Substitutions in a minibinder against a bacterial sulfurtransferase

The target was a bacterial sulfurtransferase, or possibly one domain of it. Its site consisted of helices and adjoining loops, where charged side chains lay among polar and nonpolar ones. All structures and outcomes below were predicted rather than measured, and experiments might show different effects on binding.

Target sequence: MSFSYNGRVFLTDSEGFLLNKDEWSENLMLFMAQNLGLTLTEQHKIVIYEVRAYYKEYATTPAMRVLITTLKKKGHTDLASSVTLARLFPDGAAKTAAKLAGLPKPVKCI

Starting minibinder, 83 residues: SKHRIRTLMRQIQRLAAKMDKINRKVIRKAFRVEDLEARGAGRFRGEIARLRREIRALDAINDALDIPLLDLLDQLRIARRAQ

The binder's first helix reached the target's C-terminal loop, Arg65 and the stretch from Ser82 to Arg87. Its second helix lay along the target from Tyr54 to Lys73. Each round made substitutions in the running best binder, initially the starting design.

Round 1. Met9Phe, Phe44His and Asp74Glu were made together. Met9 had rested on target Ile110, Asp74 had formed a salt bridge with target Lys73, and Phe44 had no lasting contact. Predicted binding was stronger, and the variant became the running best. Phe9 lay against target Thr60 and Cys109, Glu74 only grazed target Lys73, and His44 stayed off the interface. The ring's broad packing surface may have helped, although its effect was not isolated.

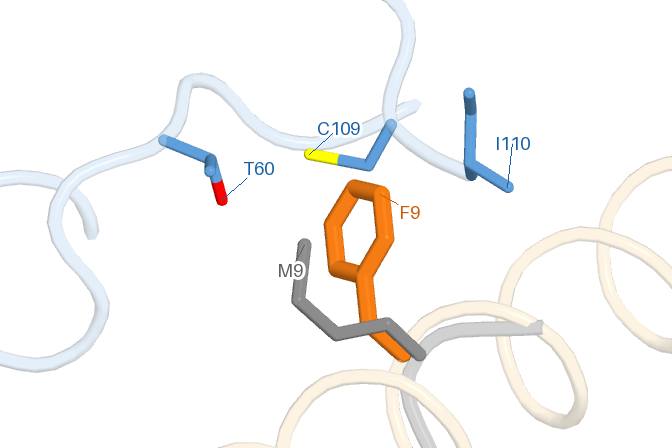
Met9Phe is shown with the old side chain in gray, the new one in orange, and target Thr60, Cys109 and Ile110 in blue. In every panel, a dashed line is a polar contact in that particular model; some don't hold up in repeat predictions, and the text doesn't count them.

Round 2. Phe9Lys removed that ring, Asn23Asp altered a residue touching target Ser82, and Ile78Thr changed one with no regular partner. Computed binding went up, and all three were carried forward. Lys9 and Thr78 made no sustained contact, but Asp23 kept its packing and gained a salt bridge to target Arg65. Pairing a carboxylate with that arginine probably outweighed the loss of the ring.

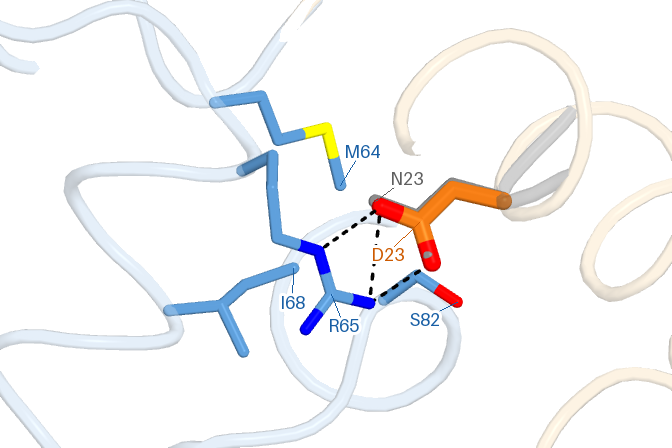
Asn23Asp is shown with target Met64, Arg65, Ile68 and Ser82.

Round 3. Asp20Tyr replaced a hydrogen-bond partner of the target backbone at Arg65, and Phe31Trp enlarged a ring lying on target Ala86 and Arg87. The ranking hardly moved, and the running best stood. Tyr20 traded the hydrogen bond for packing against target Met64 and Ile110, while Trp31 also reached target Val83. Gains and losses may have cancelled.

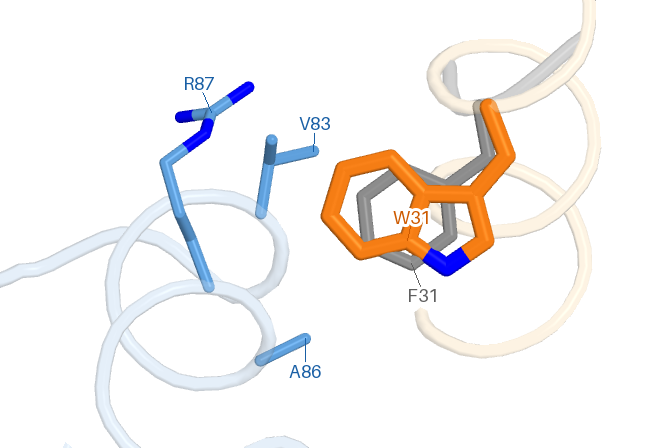
Phe31Trp is shown with target Val83, Ala86 and Arg87.

Round 4. The substitutions were Arg24Leu, Leu69Lys and Arg81Lys. Leu69 had lain against target Arg65 and Thr69, Arg81 had paired with target Glu57, and Arg24 had no fixed partner. The variant ranked far lower and was dropped. It could not be placed reliably on the target, so contacts offered no explanation, though a lysine beside the target's arginine would plausibly be repelled.

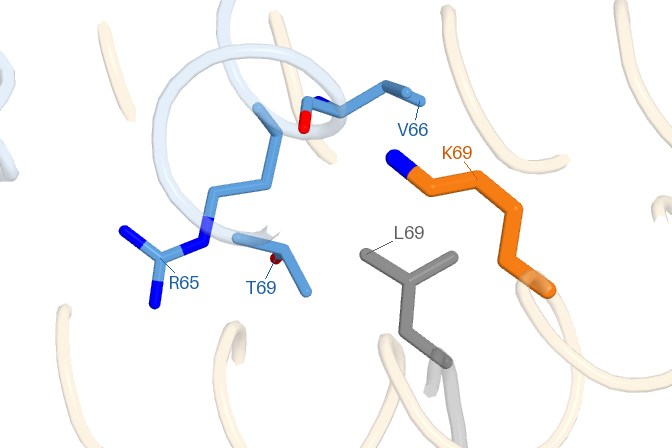
Leu69Lys is shown with target Arg65, Val66 and Thr69.

Round 5. Lys9Phe replaced an unengaged lysine, and Gln13Met replaced a glutamine that only brushed target Val107, Lys108 and Cys109. The variant was predicted to bind more tightly and became the running best. Phe9 settled on target Thr60 and Val107, Met13 met target Cys109, and binder Leu73 gained packing against target Tyr58. These loops seemed to suit nonpolar side chains, though neither substitution could be credited alone.

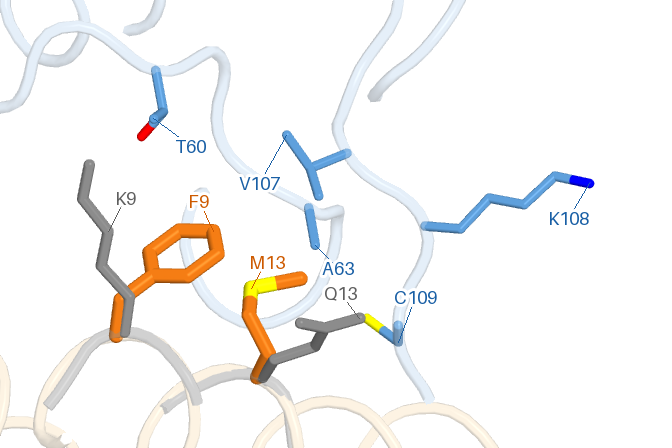
Gln13Met and Lys9Phe are shown with target Thr60, Val107, Lys108 and Cys109.

Round 6. Phe9Asn, Ala17Met and Leu69Asp changed residues that had touched, respectively, the target's Thr60 and Val107, its Cys109, and its Arg65 and Thr69. Computed binding went down sharply, and none was kept. Asn9 and Met17 lost touch with the target. Asp69 hydrogen-bonded to target Thr69, but binder Asp66 and Asp20 lost their hydrogen bonds. One new polar contact was probably poor compensation for these bonds and the lost packing.

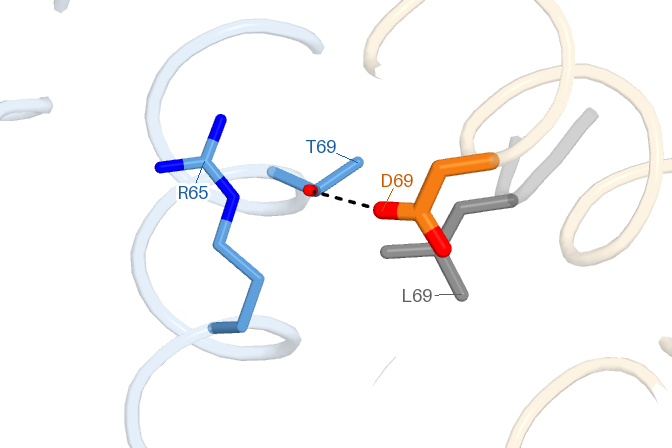
Leu69Asp is shown with target Arg65 and Thr69.

Round 7. Asp23Tyr removed a carboxylate paired with target Arg65, and Ile27Ser shortened a side chain on target Ser82 and Ala86. Leu73Met replaced a leucine nestled among target Tyr54, Tyr58 and Val66. Predicted binding was much weaker, and the variant was set aside. No dependable complex emerged, so the loss of a salt bridge and of fitted packing could only be suspected as causes.

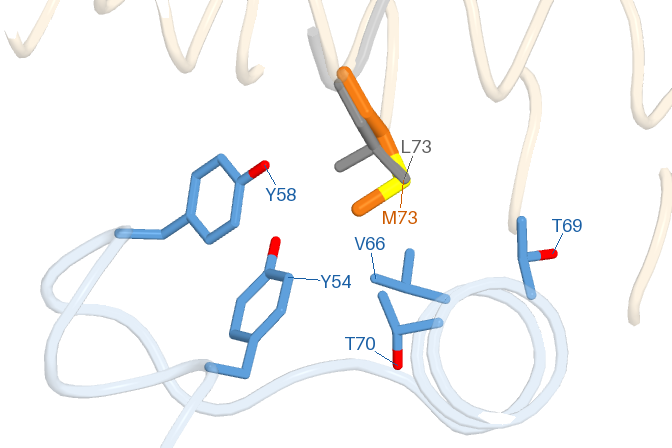
Leu73Met, overlaid on the earlier design's pose, is shown with target Tyr54, Tyr58 and Val66.

Round 8. Asp23Trp and Glu74Gln each removed a negative charge. In the running best, Asp23 had paired with target Arg65 and Glu74 with target Lys73. Together they were expected to hurt greatly and were discarded. The binder's placement was uncertain, but neither new residue could form a salt bridge, and tryptophan may also have been too bulky.

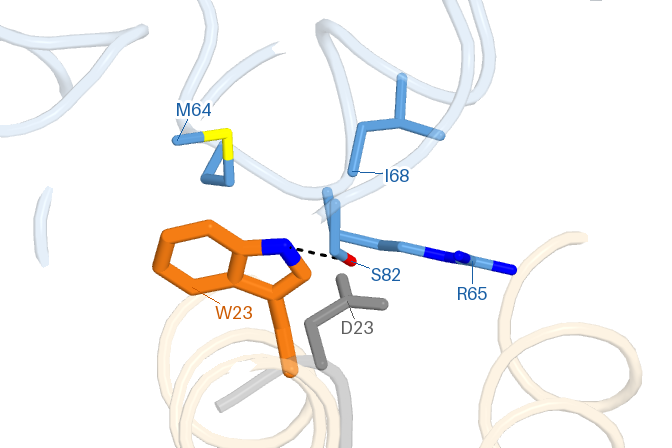
Asp23Trp is shown with target Met64, Arg65, Ile68 and Ser82.

Round 9. Asp23Glu lengthened the acid facing target Arg65 and Ser82, while Arg77His replaced a residue lying across target Glu57 and Tyr58. The variant ranked far below the running best and was dropped. Glu23 kept the salt bridge, touched target Ile68 and hydrogen-bonded to target Ser82. His77 hydrogen-bonded to target Glu57 but left target Tyr58. Binder Leu73 also lost its backbone hydrogen bond to that tyrosine, and binder Glu74 its salt bridge. Either substitution may have unsettled the second helix despite the local gains.

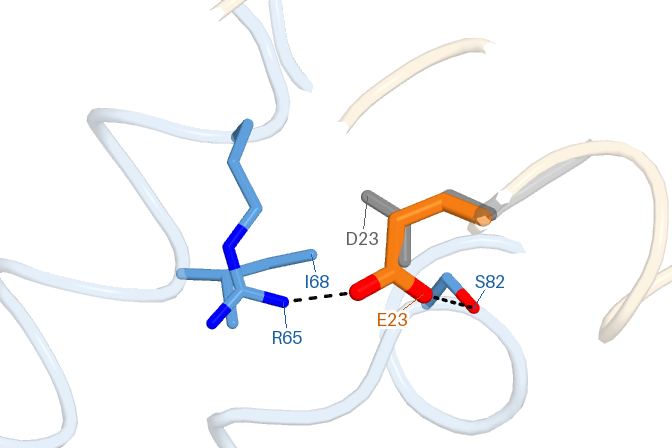
Asp23Glu is shown with target Arg65, Ile68 and Ser82.

Round 10. Ala17Phe, Asp66Thr and Leu73Ile came next. Ala17 had touched target Cys109, and Leu73 target Tyr54, Tyr58 and Val66. Asp66 had bridged target Arg65 and Lys72 and hydrogen-bonded to target Thr69. Computed binding fell steeply, leaving the running best in place. Phe17 and Thr66 made only glancing contacts, and Ile73 retained just target Tyr58. The lost salt bridges were a likely cause, and isoleucine, which branches closer to the backbone, may have fitted less well than leucine.

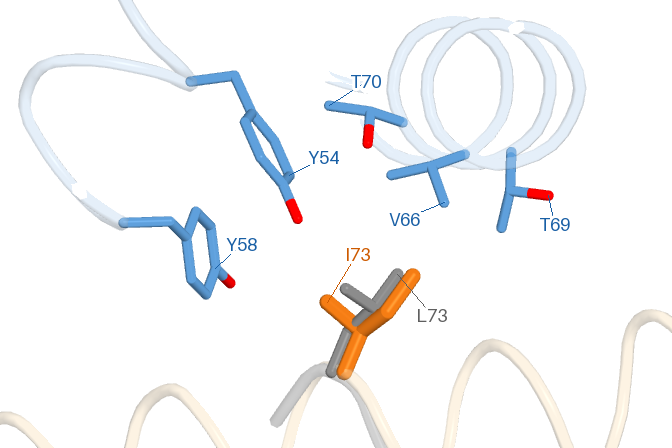
Leu73Ile is shown with target Tyr54, Tyr58 and Val66.

Round 11. Phe9Ile changed the ring on target Thr60 and Val107, and Ala17Glu the methyl group on target Cys109. The variant was predicted to bind more weakly and was not kept. Neither new side chain held on to the target, and binder Leu73 lost its packing against target Tyr54 and Tyr58. Isoleucine may have lacked the ring's reach, and glutamate may have been ill suited to a small nonpolar contact.

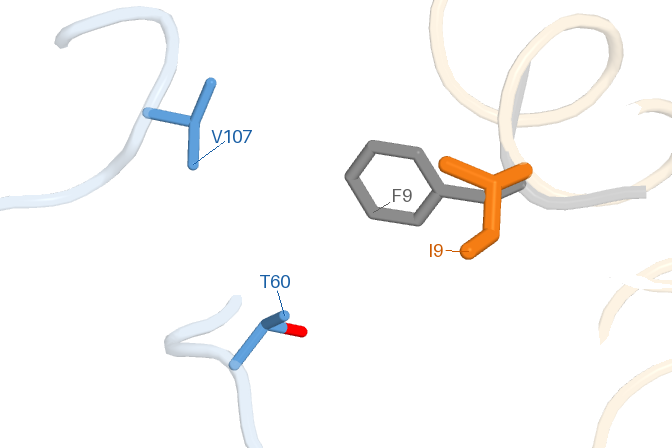
Phe9Ile is shown with target Thr60 and Val107.

Round 12. Asp20Glu extended the acid bonded to the target backbone at Arg65, Ala30Ser altered a contact with target Val83, and Leu65Gly removed a side chain outside the interface. Predicted binding was about the same, and the running best remained. Glu20 hydrogen-bonded to the backbone of both target Met64 and Arg65, while Ser30 still touched target Val83. The added contacts brought no evident net benefit.

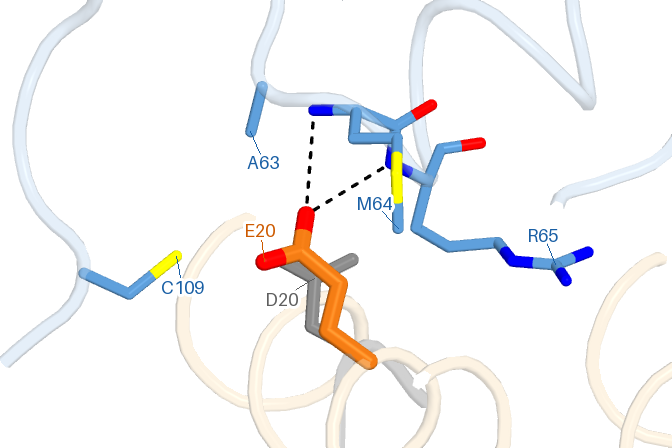
Asp20Glu is shown with target Ala63, Met64, Arg65 and Cys109.

Round 13. Asp20Glu, at the same backbone contact, was joined by Ala30Val, facing target Val83, and Arg39Gln, at a position without a steady partner. Computed binding stayed roughly level, and nothing was carried forward. Glu20 repeated its hydrogen bonds and Val30 rested on target Val83, suggesting that binder position 30 accepted modest changes in size and polarity.

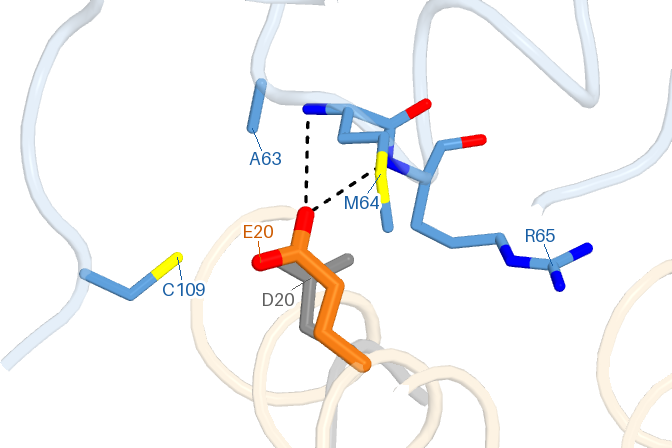
Target Ala63, Met64, Arg65 and Cys109 are drawn around Asp20Glu.

Round 14. Met13His changed a residue on target Cys109, and Ile27Met one on target Ser82 and Ala86. The variant ranked alongside the running best without replacing it. His13 kept its contact and hydrogen-bonded to the backbone of target Lys108, while Met27 touched target Ser82 and Val83. Losses elsewhere, including binder Asp20's hydrogen bond, may have offset the gain.

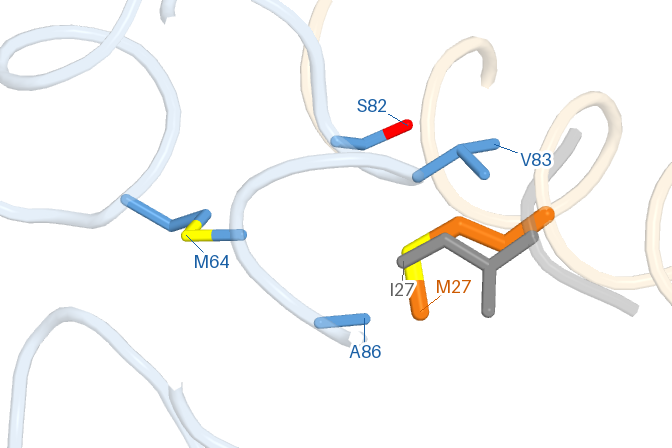
Ile27Met is shown with target Met64, Ser82, Val83 and Ala86.

Round 15. Phe9His, Asp20Glu and Pro68Val were combined. Phe9 had covered target Thr60 and Val107, Asp20 had bonded to the target backbone, and Pro68 had no persistent contact. Predicted binding changed little, and the variant was not adopted. His9 merely skimmed target Thr60, Glu20 again engaged target Met64 and Arg65, and Val68 stayed clear. Together with round 2, this suggested that packing at binder position 9 was dispensable in some combinations.

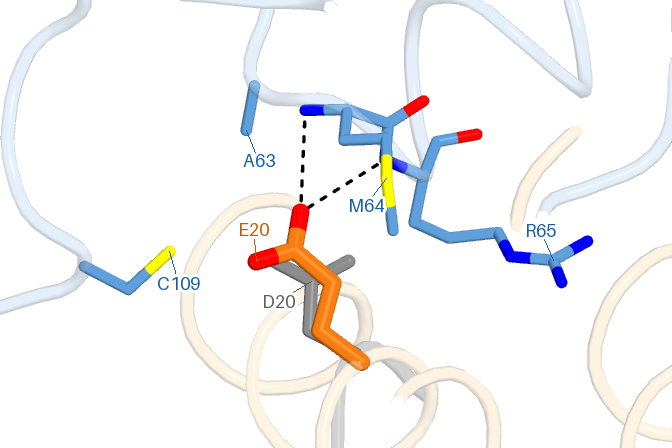
Asp20Glu appears beside target Ala63, Met64, Arg65 and Cys109.

Round 16. Met13Gln and Glu74Asp restored starting residues at positions contacting target Cys109 and Lys73, respectively, while Ile22Lys changed an unengaged one. Computed binding was essentially unchanged, and the running best stood. Gln13 only brushed the target's C-terminal loop, and Asp74 and Lys22 had no lasting partners. Neither the methionine's packing nor the salt bridge to target Lys73 therefore appeared essential.

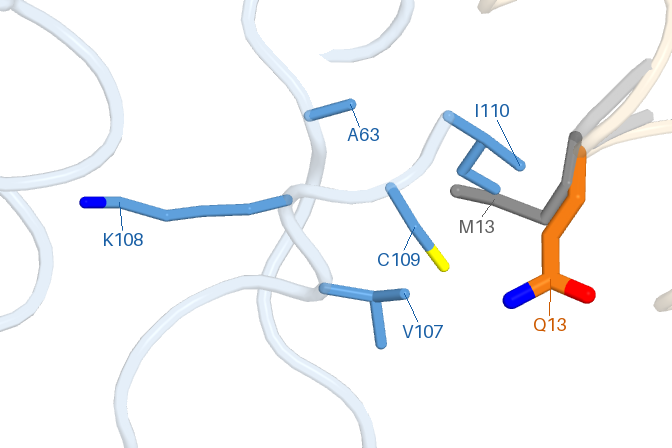
Met13Gln is shown with target Val107, Lys108, Cys109 and Ile110.

Round 17. Ala30Leu enlarged the residue on target Val83, and Leu69Phe the one on target Arg65 and Thr69. The variant was predicted to bind far more weakly and was rejected. Its position on the target was unresolved, so crowding at either spot remained only a plausible explanation.

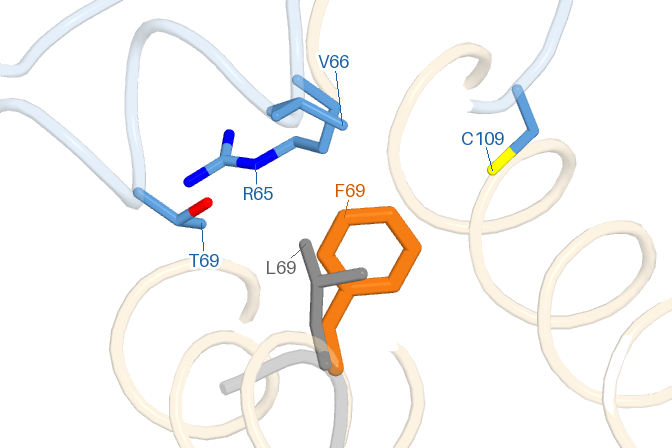
Leu69Phe is shown with target Arg65, Val66, Thr69 and Cys109.

The best design overall came from round 5 and ranked far higher than the start. It carried Met9Phe, Gln13Met, Asn23Asp, Phe44His, Asp74Glu and Ile78Thr, and its interface was predicted with confidence.

Final sequence: SKHRIRTLFRQIMRLAAKMDKIDRKVIRKAFRVEDLEARGAGRHRGEIARLRREIRALDAINDALDIPLLDLLEQLRTARRAQ

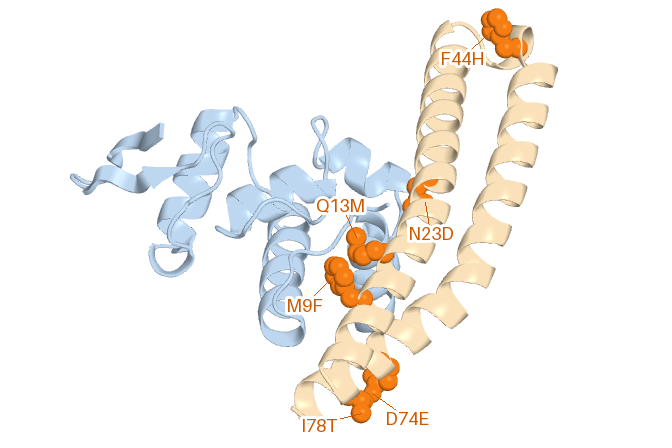
The final complex is shown with the target in pale blue, the binder in pale orange, and side chains that differ from the start as orange spheres.

The predictions favored a binder that met target Arg65 with short acids, Asp23 and Asp66, the latter also reaching target Lys72 and Thr69. They favored binder Leu69 against target Arg65 and Thr69, Leu73 among target Tyr54, Tyr58 and Val66, and Arg77 across target Glu57 and Tyr58. Every variant that replaced one of these five binder residues ranked far lower, although each also carried other substitutions. Salt bridges from binder Glu34 to target Arg87 and from binder Arg81 to target Glu57 flanked this core.

Against the target's loops, the predictions leaned toward a ring at binder position 9 and a small residue at 17. Binder positions 13, 20, 31 and 74 were more permissive, and position 30 accepted alanine, serine or valine. On this evidence, the changes to avoid were added length or bulk at binder position 23, loss of the acid at 66, a charge or ring at 69, and a differently shaped side chain at 73.